Student: The target is a bacterial FMN-dependent NADH-azoreductase: MTHILIVESSPRGTESASRKLTGKLRERLEMQYPEATIIERDLVKDALPQLDQPTLKAISTKDPVEAESLKEAAYLSDQLVDELMMSDLLVIACPMWNFGIPPSLKAWIDYVVRAGKTFNYAGAG

The starting nanobody, numbered sequentially along the chain, is: QVQLVESGGGLVQAGDSLTLSCAASGRTDSLFAYGWFRQHPGKEREFVASIFRITGRTYYADSVKGRFTISRDDVKNMVYLQMNSLKPEDTAVYYCAATSTLPRFGSSEDFLYWGQGTQVTVSS

Tutor: All structures and binding outcomes here are computed predictions, not experimental measurements.

Student: What happens in the first trial, with the binder's arginine 53 to histidine and leucine 102 to asparagine?

Tutor: The pair comes out far behind in the prediction, with no reliable binding arrangement. Arg53 in CDR2 only grazed the target's Met86, while Leu102 in CDR3 rested against its Gln79 and Glu83. Losing that nonpolar contact may hurt, but the mutations cannot be separated.

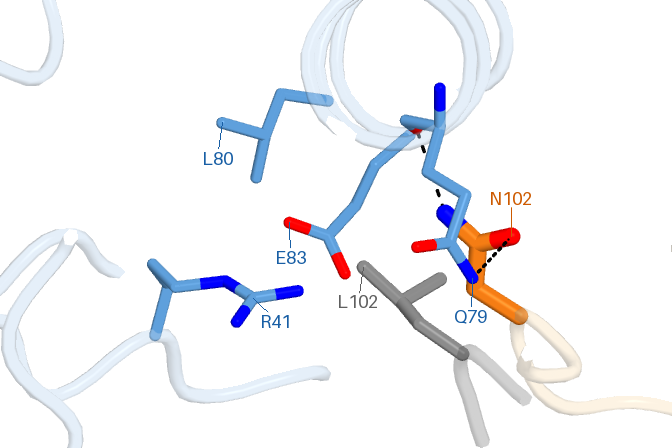
Binder leucine 102 to asparagine near target Arg41, Gln79, Leu80 and Glu83, with the old side chain gray, the new orange and target residues blue. Only one of the repeated predictions is pictured each time, with dashes for its possible hydrogen bonds; the discussion ignores those that don't recur across predictions.

Student: What about phenylalanine 52 to leucine?

Tutor: It is a better predicted binder and becomes the parent sequence. This CDR2 residue gives up the target's Tyr75 but stays against Asp78, Gln79 and Asp82. Nearby, binder Ile54 gains a backbone hydrogen bond to Asp82 and packing with Asp82 and Met85. The smaller side chain may let the loop settle against the target helix.

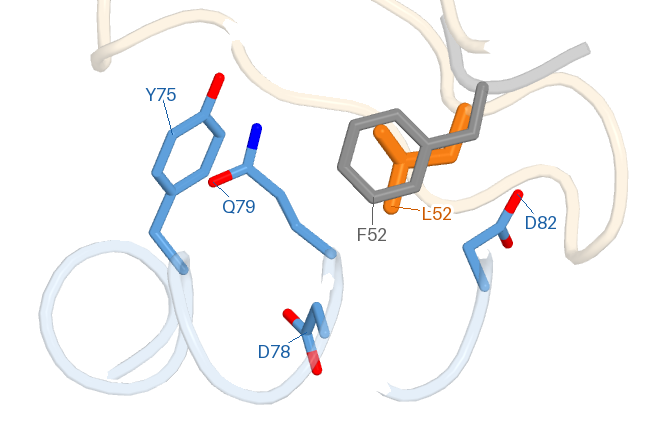
Binder phenylalanine 52 to leucine beside target Tyr75, Asp78, Gln79 and Asp82.

Student: And leucine 52 to threonine with tyrosine 59 to glycine?

Tutor: That ranks far lower, and its placement is uncertain. Threonine shortens the side chain facing target Asp78, Gln79 and Asp82. Glycine removes a CDR2 ring that lay against Lys71 and Tyr75 and hydrogen-bonded to Asp78. Either loss could matter.

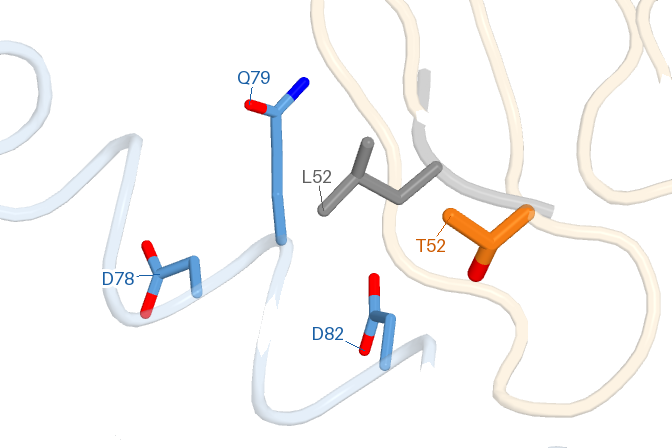
Binder leucine 52 to threonine near target Asp78, Gln79 and Asp82.

Student: How does leucine 102 to phenylalanine fare?

Tutor: The prediction is essentially level, so the parent sequence stays. The ring adds target Leu76 and Leu80 to leucine's contacts with Arg41, Gln79 and Glu83. However, binder Pro103 loses its backbone hydrogen bond to Gln79, and binder Lys65 its salt bridge to Glu72, perhaps offsetting the gain.

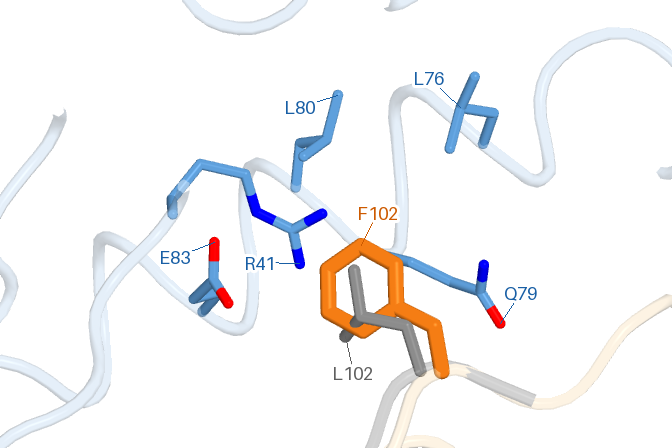
Binder leucine 102 to phenylalanine among target Arg41, Leu76, Gln79, Leu80 and Glu83.

Student: What does phenylalanine 105 to tyrosine do?

Tutor: It ranks about the same and is not kept. Either ring at this CDR3 position lies against target Glu72 and Tyr75. Glu72 loses both its salt bridge with binder Lys65 and its like-charge neighbor, binder Asp62.

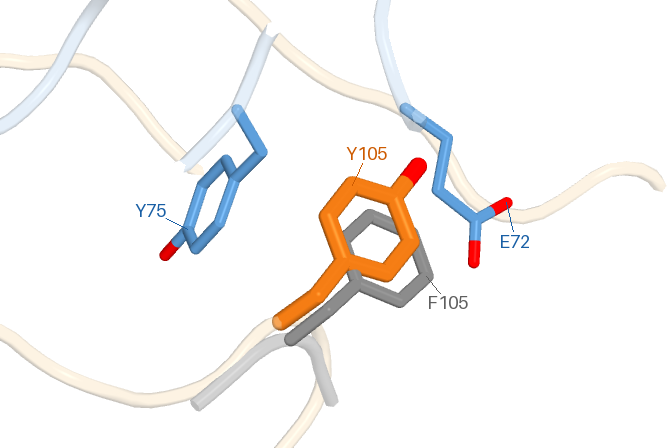
Binder phenylalanine 105 to tyrosine beside target Glu72 and Tyr75.

Student: Suppose we combine arginine 53 to glutamate, isoleucine 54 to glutamate, threonine 58 to serine and leucine 102 to isoleucine?

Tutor: The result is a far poorer predicted binder that finds no dependable position. Ile54 lay against target Asp82, Met85 and Met86, Thr58 hydrogen-bonded to Lys71, and Leu102 touched Arg41, Gln79 and Glu83. Glutamates near Asp82 plausibly bring repulsion, though no mutation is isolated.

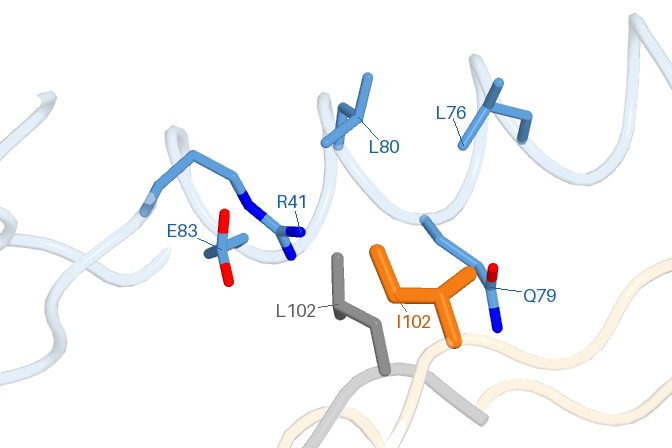
Binder leucine 102 to isoleucine near target Arg41, Leu76, Gln79, Leu80 and Glu83.

Student: What about phenylalanine 32 to leucine, isoleucine 54 to phenylalanine, serine 100 to threonine and phenylalanine 105 to tyrosine?

Tutor: Together they are computed to be strongly unfavorable, leaving no trustworthy complex. Phe32 in CDR1 covered target Gln79, Asp82 and Glu83, Ile54 met the methionines, and Ser100 had no steady contact. Tyr105 was neutral alone, but the contacts identify no culprit.

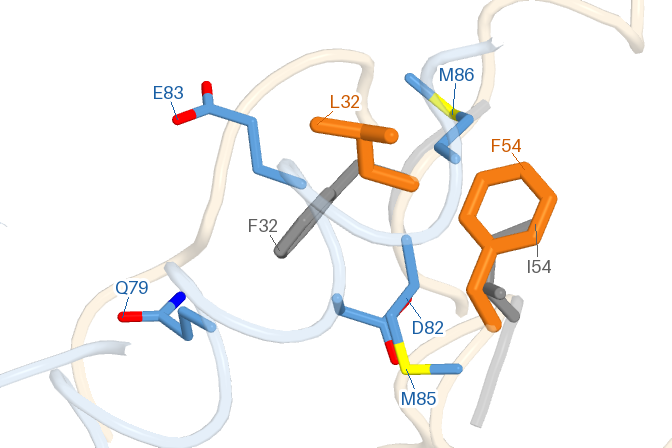
Binder isoleucine 54 to phenylalanine and phenylalanine 32 to leucine, overlaid on the earlier design's pose near target Gln79, Asp82, Glu83, Met85 and Met86.

Student: And arginine 53 to histidine with arginine 104 to lysine?

Tutor: This comes out behind in the prediction. Before and after, position 53 merely brushes target Asp82 and Met86, and position 104 in CDR3 brushes Tyr75. Those contacts do not explain the drop, though histidine probably gives up positive charge near an acidic surface.

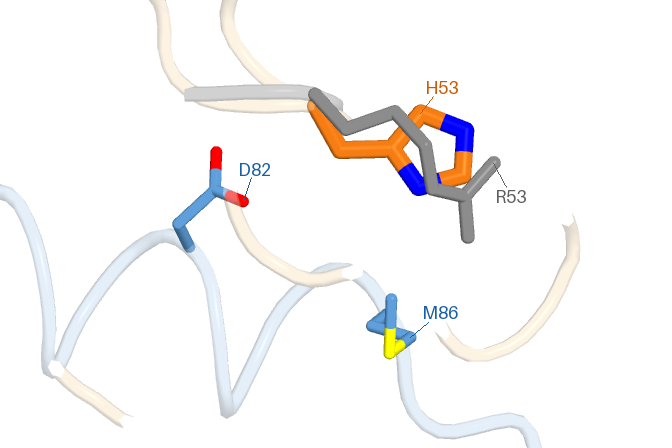
Binder arginine 53 to histidine near target Asp82 and Met86.

Student: How about phenylalanine 32 to lysine with phenylalanine 105 to tyrosine?

Tutor: The pair ranks higher and is carried forward. Lys32 leaves target Gln79 and Asp82 but forms a salt bridge with Glu83, despite sitting near the positive Arg41. Tyr105 keeps the ring contacts with Glu72 and Tyr75. Since it was neutral alone on the same parent sequence, the lysine probably supplies the gain.

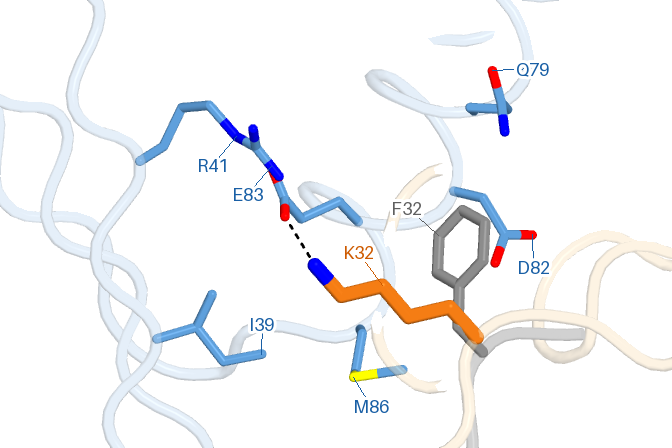
Binder phenylalanine 32 to lysine near target Ile39, Arg41, Gln79, Asp82, Glu83 and Met86.

Student: What follows from tyrosine 105 to histidine?

Tutor: Predicted binding is much poorer. Histidine still meets target Glu72 and Tyr75, and even adds a hydrogen bond to Glu72. The contacts leave the loss unexplained, although a smaller, more polar ring may cover this surface less well.

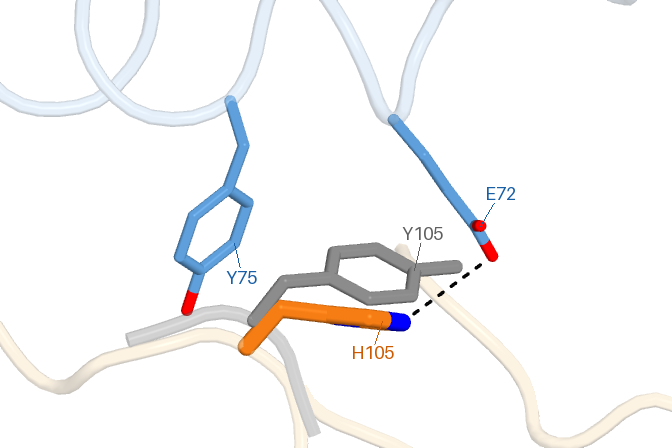
Binder tyrosine 105 to histidine beside target Glu72 and Tyr75.

Student: And isoleucine 54 to phenylalanine with tyrosine 59 to serine?

Tutor: They fall far behind in the prediction, without a credible docked structure. Position 54 grows beside target Met85 and Met86, while serine removes the ring that met Lys71, Tyr75 and Asp78. Both trials that shrink Tyr59 fare badly, suggesting it matters, but each includes another mutation.

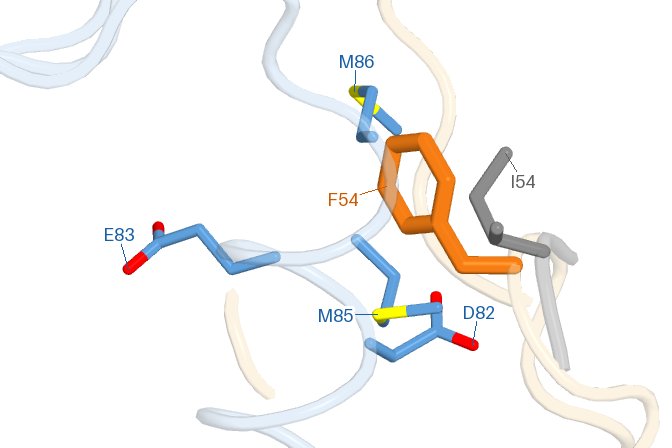
Binder isoleucine 54 to phenylalanine, overlaid on the earlier design's pose near target Asp82, Glu83, Met85 and Met86.

Student: What about serine 50 to methionine with leucine 102 to phenylalanine?

Tutor: That is computed to be unfavorable. In CDR2, Met50 presses on target Tyr75, which serine only skimmed. Position 102 trades Arg41 for Asp82 and Glu83, and binder Asp29 loses its backbone hydrogen bond to target His3. Phe102 was neutral earlier, so methionine may be shifting the fit.

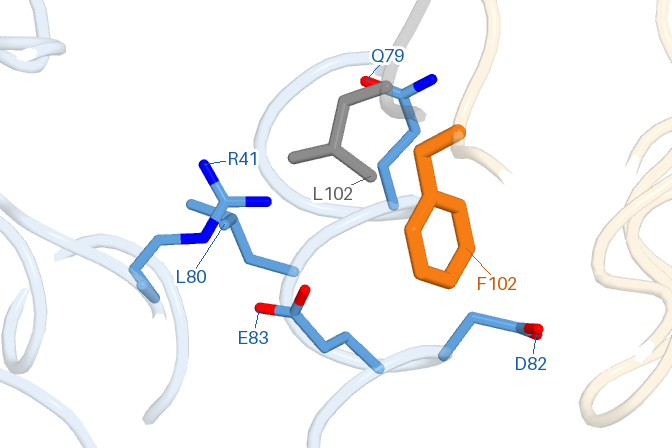
Binder leucine 102 to phenylalanine near target Arg41, Gln79, Leu80, Asp82 and Glu83.

Student: How do aspartate 29 to asparagine and tyrosine 105 to tryptophan fare?

Tutor: They rank far lower, and the binder's location becomes unclear. Asp29 in CDR1 hydrogen-bonded to the target's strand residues His3 and Thr37. Asparagine removes its charge, while tryptophan may be too bulky beside Glu72 and Tyr75. Either could be responsible.

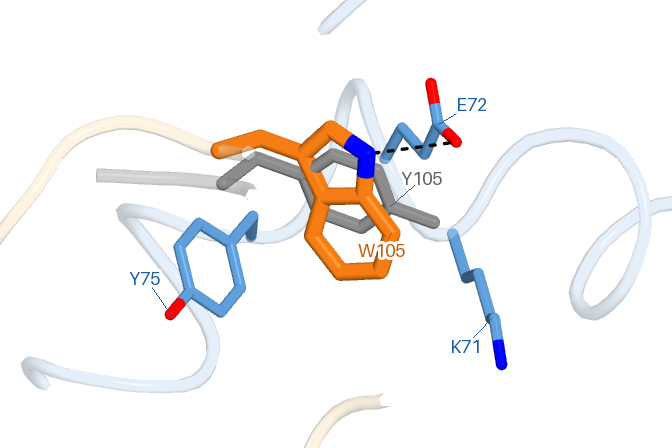
Binder tyrosine 105 to tryptophan near target Lys71, Glu72 and Tyr75.

Student: And arginine 104 to lysine alone?

Tutor: The prediction is practically unchanged, and the parent sequence stays. Both positive side chains only graze target Tyr75. This suggests His53 caused the earlier drop when the two were paired, although the parent sequence differed.

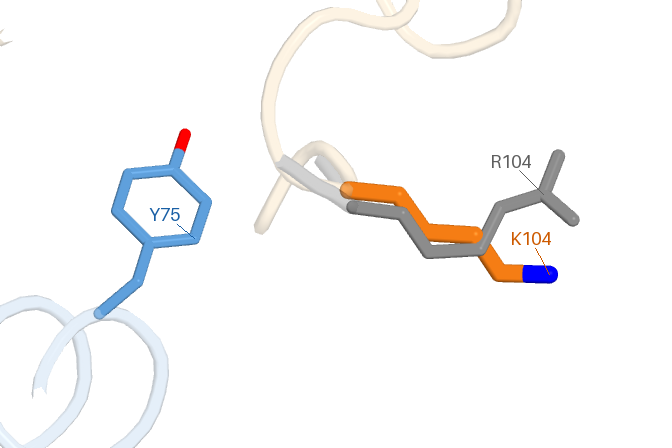
Binder arginine 104 to lysine near target Tyr75.

Student: What of leucine 52 to tyrosine, threonine 55 to serine, glycine 56 to glutamate and proline 103 to threonine?

Tutor: The set is a much poorer predicted binder, with no convincing placement. Leu52, Thr55 and Gly56 all bordered target Asp82, with Thr55 hydrogen-bonding to it, and Pro103's backbone bonded to Tyr75 and Gln79. Crowding, charge repulsion or a looser CDR3 could each contribute.

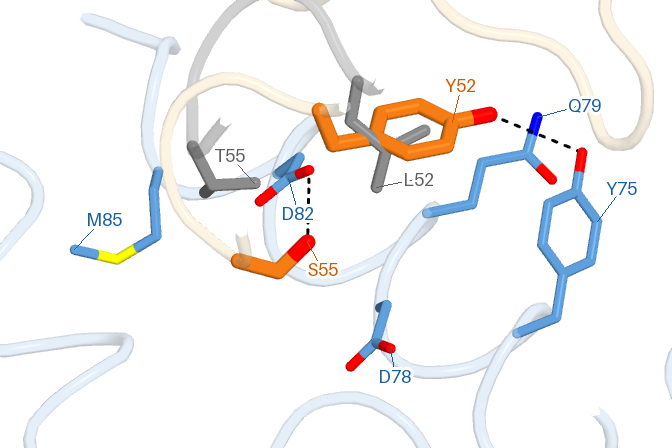
Binder leucine 52 to tyrosine and threonine 55 to serine near target Tyr75, Asp78, Gln79, Asp82 and Met85.

Student: And alanine 33 to serine, isoleucine 54 to phenylalanine, leucine 102 to phenylalanine and phenylalanine 111 to tyrosine?

Tutor: This comes out ahead in the prediction and becomes the parent sequence. Phe102 extends beyond target Arg41 and Gln79 to Leu76, Leu80 and Glu83. Phe54 retains the methionine contacts and the backbone bond to Asp82, while Ser33 and Tyr111 now brush Tyr75. Binder Lys65 gains a salt bridge to Glu68, though Pro103 loses its bond to Tyr75. Broader nonpolar packing may help, but both phenylalanines also appear in poorer variants, so the credit belongs to the combination.

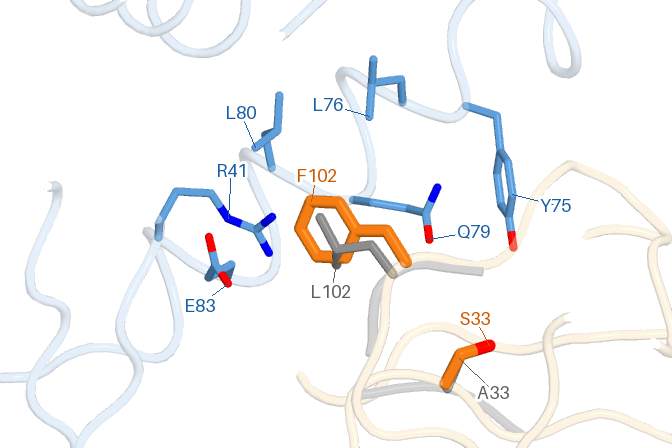
Binder leucine 102 to phenylalanine and alanine 33 to serine near target Arg41, Tyr75, Leu76, Gln79, Leu80 and Glu83.

Student: What about serine 30 to arginine with glycine 56 to serine?

Tutor: The pair is computed to be favorable and is kept. Ser30 in CDR1 only skimmed target Thr37 and Ile39, whereas the longer arginine hydrogen-bonds to the backbone of Ile38. Position 56 still grazes Asp82. Binder Asp29 also gains a hydrogen bond to Thr37, and Arg53 settles against Met86. A firmer hold on the strand may explain the gain, though neither mutation is tested alone.

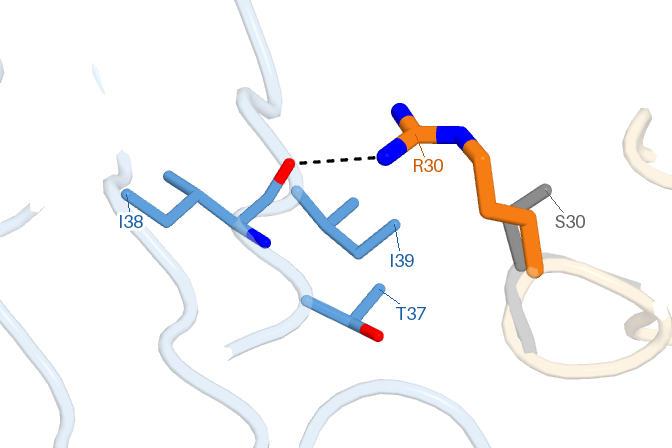
Binder serine 30 to arginine beside target Thr37, Ile38 and Ile39.

Student: Which design is best overall?

Tutor: This latest one, which ranks far higher than the start and has a confidently predicted interface: QVQLVESGGGLVQAGDSLTLSCAASGRTDRLKSYGWFRQHPGKEREFVASILRFTSRTYYADSVKGRFTISRDDVKNMVYLQMNSLKPEDTAVYYCAATSTFPRYGSSEDYLYWGQGTQVTVSS

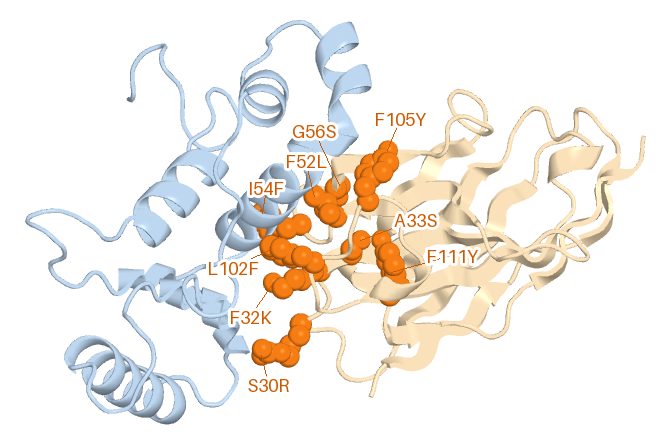
The final complex, with the target pale blue, the binder pale orange and side chains that differ from the start as orange spheres.

Student: So what does this target want from a binder?

Tutor: The predictions favor covering the helical surface from target Lys71 to Met86 with nonpolar side chains and well-placed polar partners. On the binder, that means leucine at 52, isoleucine or phenylalanine at 54 against the methionines, leucine or phenylalanine at 102, and phenylalanine or tyrosine at 105 against Glu72 and Tyr75.

Binder Tyr59 and Arg57 engage target Asp78, Thr55 and the CDR2 backbone hydrogen-bond to Asp82, and Lys32 pairs with Glu83. At the edge, binder Asp29 and Arg30 hydrogen-bond to the target's strands.

The predictions most clearly disfavor histidine at 105. On the weaker evidence of combined mutations, they also argue against shrinking Tyr59, replacing Arg53, methionine at 50, tryptophan at 105 and glutamates near target Asp82. An extra contact alone does not ensure a better predicted binder.